Scientist: The target is a flavin reductase family protein from Actinomycetes, and the site covers a helix, its flanking loops and nearby strands. The binder is a nanobody, numbered sequentially rather than by an antibody scheme.

Target sequence: MPQKLDELAARFCDAMAAVCTPVAVVTAMDGERPHGTTVSAFASLSMSPPSVLVSLDRGSDLLALALESGRFGMNVLGSGQSKLAAQFARKGPDKFQDVPWRVDAGLPRIADVPHWIAADVMETLEVADHTVLFGRVMDIASETIPPLTYHGRVFGTHAAIAPMHTTAGGTHR

Starting nanobody: DVQLQASGGGSVQAGGSLRLSCVASQNLSSNVAMGWYRQVPGSQRERVALIHGSSKFYAGSVEGRFTISRDNAKNSIYLQMNNLKPEDSAVYYCRAMAGRDYWGQGTQVTVSS

Here is the predicted structure of the unmutated complex.
């Protein structure tokens, strides 16, 4: 039933675009040249050992580099970095043009991200048109920066719902 | 420990074809990335092709001309090289990325104009 599958795929695409997701750039080195790609399909996997997962298109150049080096960086983006997210989502050369970055543990680390994670590939799984990388976390660096989110095909950030245990002083503004 | 045996190199005129073979000493899962790399004396070794599961990656200079393939029953990967150019002359090495790097001893490809 090809038309039912096309309709389901369209509804799936719309539903996933409506799910609020974090945004990260996965990075790897090709010799001295940095590479990166924007992802939203990442999550923590385990605390024992500390590990993450990330899903990459099976044709991704970043996947090839991560497989070759056995390593990848995860740069969880902050609310002020929507342009970086868009830049690394495009195909083509020089995604790092005008992007502040440095080498950390042999990986490209983007400046001023709320969370930097260096990971060794511990396992891979090819399913459908993607490969999931399972990464053992080797190092983390964090900064207090509001997160970048993607929701309804719009970049945004987190807004707290009124806390249940807010200390309402009512003093001044 | 994994040993890789590369073969199939030789001399050919420009426009010709060669097929390289790399046999692993033991069965490697398709989840193990394997590839072909080449080196010209005085230069760094460069990726030519990489295979992992159903994913295949090629250097831009060989795309459309070279095809990597894997036969798990024979513990082998292959590189079909068509429309060879003098710039393709190099020693070709196979590599397996199975927790550690394993390299074959290489096979010479020489393309004359």
């Amino acid at each position: 039933m090809p038309q039912k599958l096309d309709e389901l795929a369209a509804r799936f695409c719309d539903a996933m675009a409506a799910v609020c997701t974090p945004v990260a750039v996965v990075t790897a080195m090709d010799g001295e040249r940095p590479h990166g790609t924007t992802v939203s399909a990442f999550a923590s996997l385990s605390m024992s050992p500390p590990s993450v997962l990330v899903s990459l298109d099976r044709g991704s150049d970043l996947l090839a580099l991560a497989l070759e080096s056995g390593r990848f960086g995860m740069n969880v983006l902050g609310s002020g970095q929507s342009k970086l997210a868009a830049q690394f989502a495009r195909k083509g050369p020089d995604k790092f043009q005008d992007v502040p970055w440095r080498v950390d543990a042999g990986l490209p680390r983007i400046a001023d991200v709320p969370h930097w994670i260096a990971a060794d590939v511990m396992e891979t799984l090819e399913v459908a048109d993607h490969t999931v990388l399972f990464g053992r976390v080797m190092d983390i660096a964090s900064e207090t920066i509001p997160p970048l989110t993607y929701h309804g095909r719009v970049f945004g950030t987190h807004a707290a719902i009124a806390p249940m245990h807010t200390t309402a002083g009512g003093t001044h503004r | 420990d994994v040993q890789l045996q590369a073969s199939g190199g030789g001399s050919v005129q420009a426009g010709g074809s060669l097929r390289l073979s790399c046999v692993a000493s033991q069965n490697l899962s398709s989840n193990v990335a394997m590839g072909w790399y080449r080196q010209v004396p005085g230069s760094q070794r460069e990726r030519v092709a990489l295979i992992h599961g159903s994913s295949k990656f090629y250097a831009g200079s060989v795309e459309g001309r070279f095809t990597i393939s894997r036969d798990n029953a024979k513990n082998s990967i292959y590189l079909q090289m068509n429309n060879l150019k003098p710039e393709d002359s190099a020693v070709y090495y196979c590599r397996a990325m199975a927790g550690r790097d394993y390299w074959g001893q290489g096979t010479q490809v020489t393309v004359s104009s």

How do the two meet?

Colleague: Every structure and outcome here is a computed prediction, untested by experiment. The nanobody's Tyr37, Arg47, Leu50, Arg95 and Met97 gather around Glu68 on the target helix. Its CDR2 loop lies against that helix and reaches the target's strand residues Thr124 and Glu126.

Scientist: Suppose someone swaps in S55D and R95G. Is that an upgrade for binding?

Colleague: No, a large predicted downgrade. In the starting nanobody, Ser55 in CDR2 hydrogen-bonds to the backbone of target Arg58, and Arg95 in CDR3 to that of target Glu68. The variant has no reliable placement. Adding an acid and removing a positive charge may suit this acidic site poorly, but the two effects can't be separated.

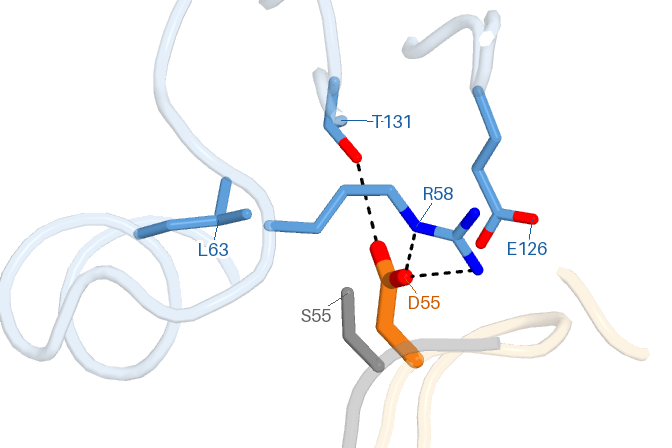
S55D is shown with the old side chain gray, the new one orange, and target Arg58, Leu63, Glu126 and Thr131 blue. In every panel, a dashed line is a polar contact in that particular model; only those that persist from model to model count as bonds in the text.

Scientist: Which word fits the H52R variant's binding, stronger or weaker?

Colleague: Stronger, as modelled. His52 in CDR2 rests on target Leu67 and hydrogen-bonds to Thr124. Arginine keeps the Leu67 packing and bonds to that residue's backbone, plausibly because its long stem carries a donor to the helix's end. The nanobody shifts: its Ser55 takes over bonding to target Thr124, and its Ala33 and Arg47 gain packing on the helix, while its Ser54 lets go of target Arg58 and Glu126. This becomes the parent sequence for further edits.

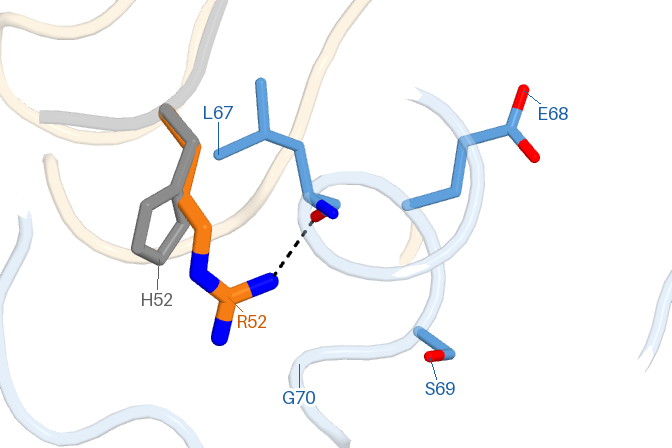
H52R is shown near target Leu67, Glu68 and Gly70, with the old binder laid onto the new pose.

Scientist: Is binding preserved in the R95S variant?

Colleague: No, it's predicted to be reduced. In the parent sequence, the nanobody's Arg95 now forms a salt bridge with target Glu68. Serine makes no lasting contact, presumably being too short and lacking the charge.

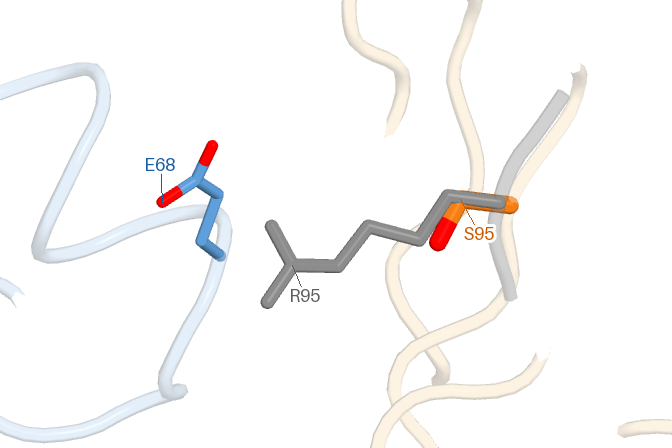
R95S is shown beside target Glu68.

Scientist: Is R52W with F57E an upgrade over the parent sequence?

Colleague: No, computed binding drops steeply. The pair removes Arg52's bond to the target backbone and the Phe57 ring, in CDR2, that covers target Gly59 and Ala64. No trustworthy complex emerges, so either tryptophan's bulk or a charge on that nonpolar patch could be responsible.

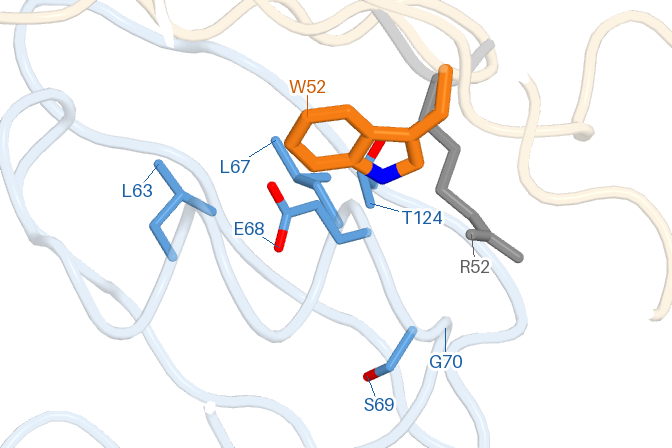
R52W is shown near target Leu67, Glu68 and Thr124, with the variant laid onto the earlier pose.

Scientist: Suppose L50F and R52K go in together. Would that improve binding?

Colleague: No, it's expected to be much weaker. Leu50 in CDR2 fits against target Ala64 and Glu68, where phenylalanine may be too large. Lysine keeps Arg52's charge but may not reproduce its bond to target Leu67. Both ideas are guesses, since the variant's position is uncertain.

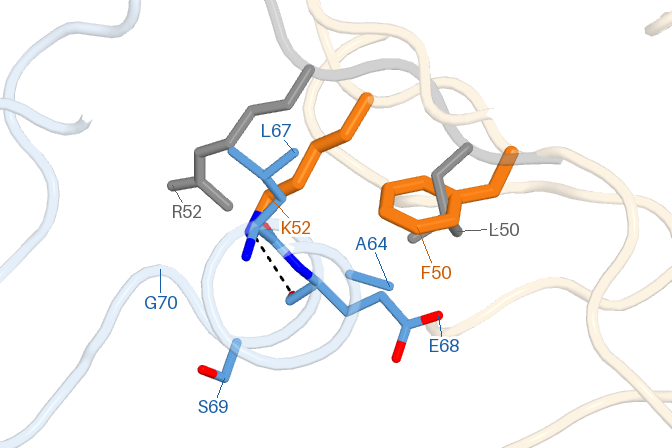
L50F and R52K are shown with target Ala64, Leu67 and Glu68.

Scientist: Stronger or weaker for L50S alone?

Colleague: Far weaker, by prediction. Serine still touches target Glu68 and even hydrogen-bonds to it, but gives up leucine's contact with Ala64. The nanobody's Arg52 slips from target Leu67 to Glu68, and its Lys56 loses a backbone bond to target Glu126. A hydrophobic side chain here seems to seat the whole loop in a way an extra polar bond can't.

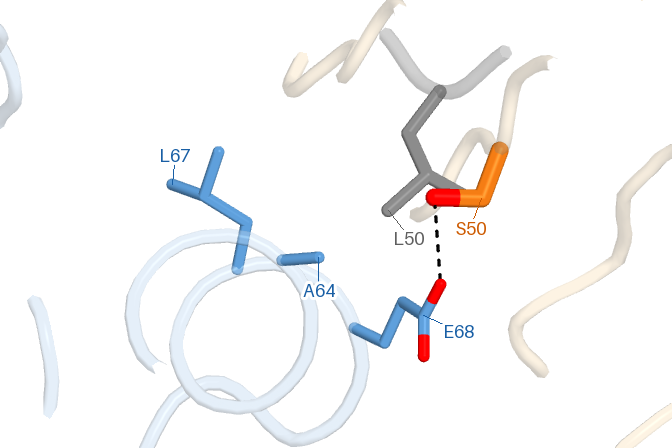
L50S is shown with target Ala64, Leu67 and Glu68.

Scientist: Does binding hold up with L50Y and F57M?

Colleague: No, modelled binding falls sharply, with no dependable arrangement to inspect. The nanobody's Leu50 and Phe57 both lean on target Ala64. Tyrosine may crowd the helix, and methionine lacks the flat ring, though neither edit is isolated.

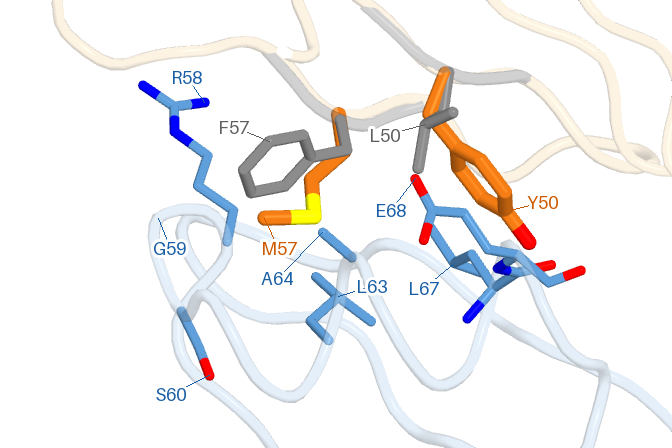
L50Y and F57M are shown near target Gly59, Ala64 and Glu68, with the variant laid onto the earlier pose.

Scientist: Is N31R an upgrade over the parent sequence?

Colleague: No, it's a sideways move in predicted binding. Asn31 in CDR1 has no consistent partner in the parent sequence. Arginine reaches the target strand, forming a salt bridge with Glu123 and a hydrogen bond to the Met122 backbone. The contacts don't explain why this brings no gain, and Asn31 stays.

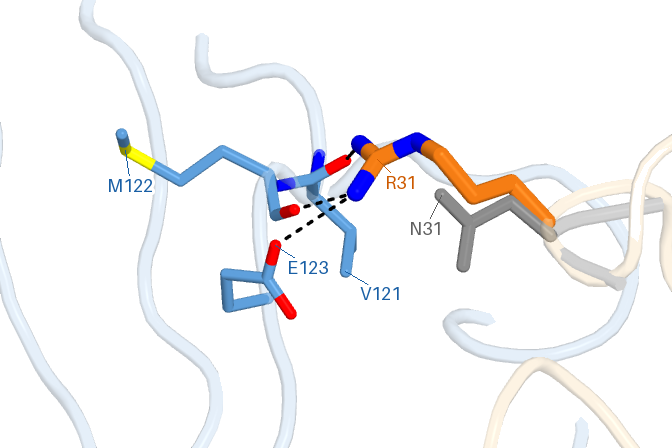
N31R is shown with target Val121, Met122 and Glu123.

Scientist: What if someone swaps in R52Y? Would that be an upgrade?

Colleague: No, the prediction is more of a wash. Tyrosine gives up arginine's bond to the target's Leu67 backbone, but lies against Leu67, Thr124 and Thr131 and hydrogen-bonds to Thr124. As the nanobody shifts, its Ser54 gains bonds to target Glu126, while its Ala33 and Leu50 come off target Glu68. Gains on the strands appear to offset losses on the helix. The parent sequence keeps Arg52.

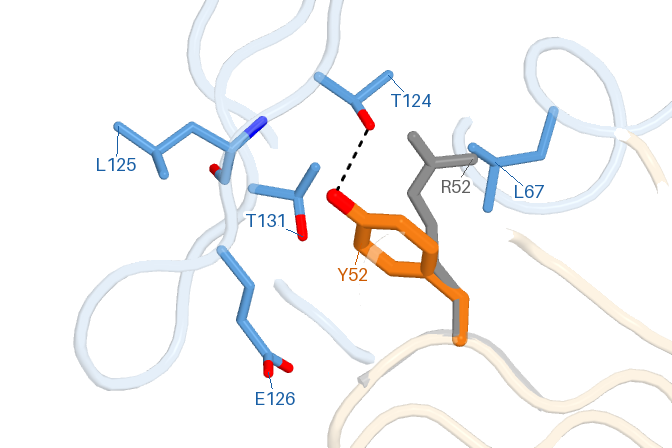
R52Y is shown near target Leu67, Thr124 and Thr131, with the old binder laid onto the new pose.

Scientist: Pick a word for binding with L50M and S54V: stronger or weaker?

Colleague: Weaker, by a wide computed margin. The nanobody's Leu50 sits against the target helix, whereas its Ser54, also in CDR2, only grazes target Glu126. The variant can't be placed with confidence. Flexible methionine may fit less well than leucine, or branched valine may strain the loop.

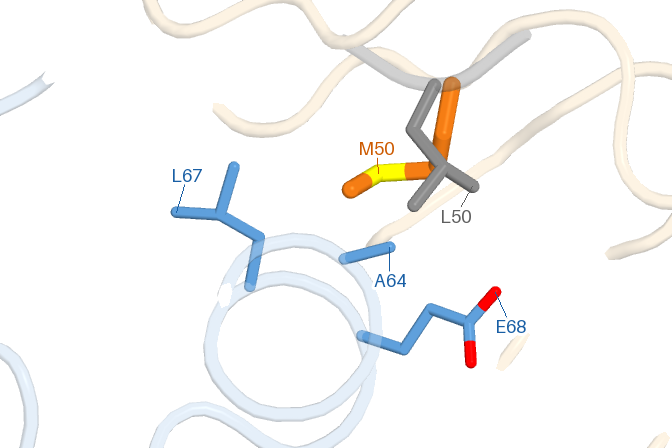
L50M is shown with target Ala64, Leu67 and Glu68.

Scientist: Is binding preserved in the F57Q variant?

Colleague: No, it's predicted to be greatly reduced, and here a single edit is responsible. The nanobody's Phe57 lies over target Gly59 and Ala64, small residues that let a ring come close. With glutamine there is no convincing binding mode, suggesting that a flexible, polar side chain can't replace that packing.

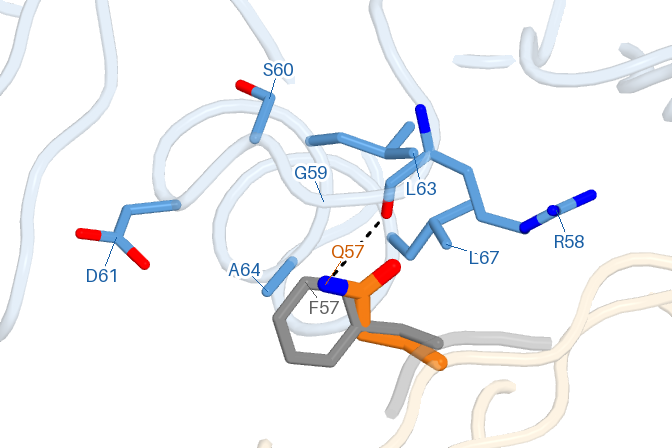
F57Q is shown with target Gly59, Leu63, Ala64 and their neighbours.

Scientist: Is L50I with K56A an upgrade over the parent sequence?

Colleague: Yes, a predicted upgrade. Where leucine meets target Ala64 and Glu68, isoleucine meets Leu67 and Glu68, and the nanobody's Arg52 adds a bond to the Glu68 backbone. In CDR2, Ala56 keeps Lys56's backbone bond to target Glu126, which needs no long side chain. The reshaped hydrophobic fit may be what helps, though trimming the lysine could matter too. Both edits carry forward.

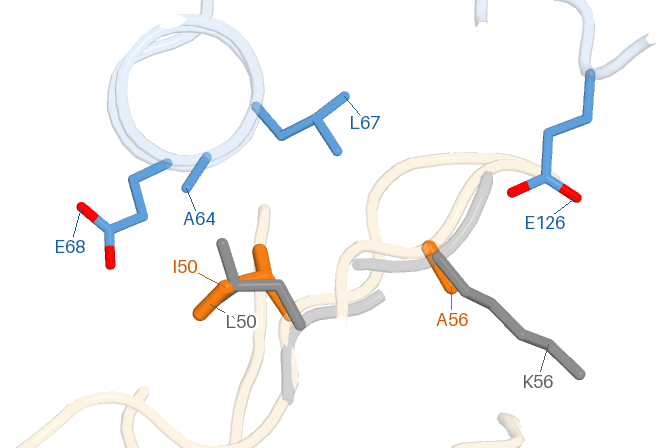
L50I and K56A are shown with target Ala64, Leu67, Glu68 and Glu126.

Scientist: Suppose R95I and M97Q go in. Would binding improve?

Colleague: No, that's a large downgrade as modelled. Both CDR3 residues engage target Glu68, Arg95 by a salt bridge and Met97 by packing. The new contacts are too uncertain to read. Losing the charge probably hurts, as it seems to with R95S, but glutamine's share is unknown.

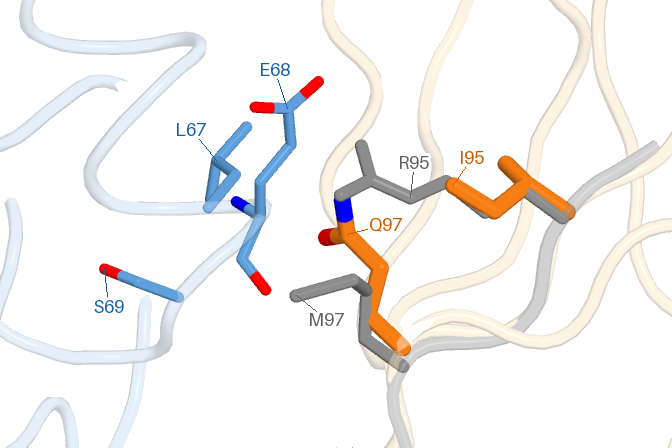
R95I and M97Q are shown near target Leu67, Glu68 and Ser69, with the variant laid onto the earlier pose.

Scientist: Stronger or weaker for R52S with F57G?

Colleague: Much weaker, by prediction. The nanobody's Arg52 bonds to the backbone of target Leu67 and Glu68, and its Phe57 covers target Gly59, Leu63 and Ala64. Such small replacements probably leave both patches bare, although the variant yields no reliable complex to confirm it.

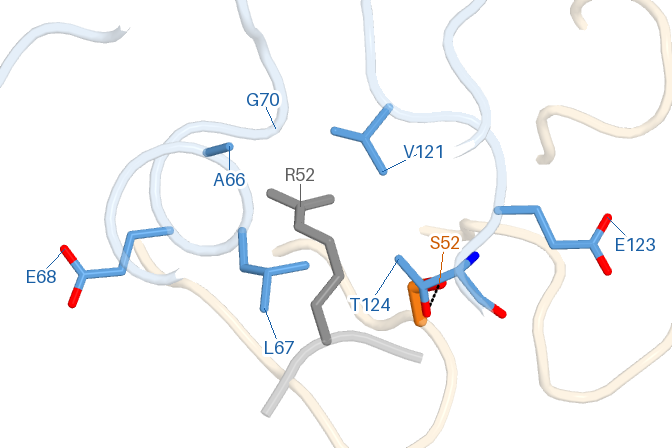
R52S is shown with target Leu67, Glu68, Gly70 and Val121.

Scientist: Is binding preserved with G53L and S55A?

Colleague: Preserved and improved, in the prediction. Gly53 in CDR2 has no stable contact, whereas leucine settles against target Glu123 and Thr124. The nanobody's Ser55 hydrogen-bonds to Thr124. Alanine bonds there through its backbone, keeps the packing on target Thr124 and Glu126, and adds Leu67. Nearby, the nanobody's Ser54 gains a backbone bond to target Thr124, its Asn31 bonds to the backbone of target Val121, and its Arg52 touches target Gly70. Together the edits seem to fit the loop more closely along the strand, and both are kept.

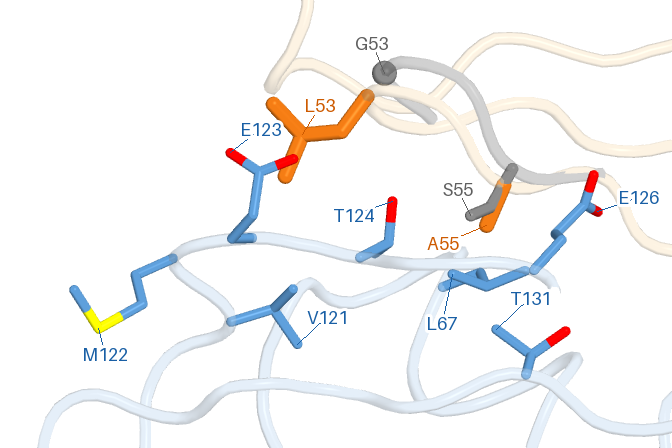
G53L and S55A are shown with target Leu67, Glu123, Thr124 and Glu126.

Scientist: Which design comes out best overall?

Colleague: The one carrying L50I, H52R, G53L, S55A and K56A. Its predicted binding is far better than the starting nanobody's, and its interface is modelled with confidence.

Final sequence: DVQLQASGGGSVQAGGSLRLSCVASQNLSSNVAMGWYRQVPGSQRERVAIIRLSAAFYAGSVEGRFTISRDNAKNSIYLQMNNLKPEDSAVYYCRAMAGRDYWGQGTQVTVSS

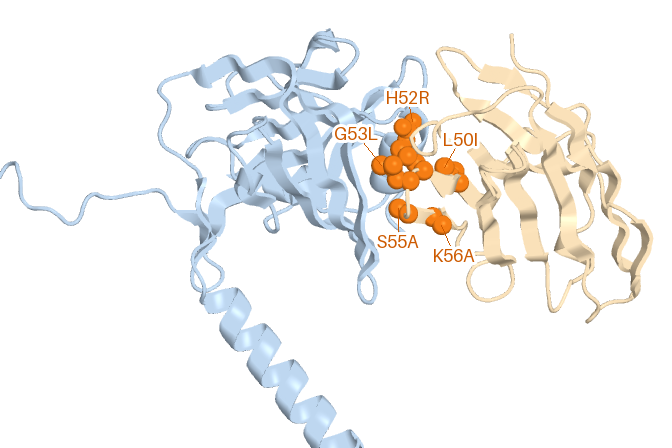
The whole final complex shows the target in pale blue and the binder in pale orange, with side chains that differ from the start as orange spheres.

Scientist: So what does this target want from a binder?

Colleague: The predictions favor surrounding target Glu68 with salt bridges from the binder's Arg47 and Arg95, a hydrogen bond from Tyr37 and packing from Met97. Against the helix, they favor isoleucine or leucine at binder position 50, phenylalanine at 57, and arginine at 52, where tyrosine does about as well in the one setting tried. Along the strand, they favor leucine at 53 paired with alanine at 55, and backbone bonds from binder residues 54 to 56 to target Thr124 and Glu126.

They argue against a small polar residue at 50, a polar replacement for the ring at 57, and losing arginine at 95. Aromatics or methionine at 50 are also suspect, though seen only alongside other edits. An extra salt bridge from position 31 brings no clear predicted benefit.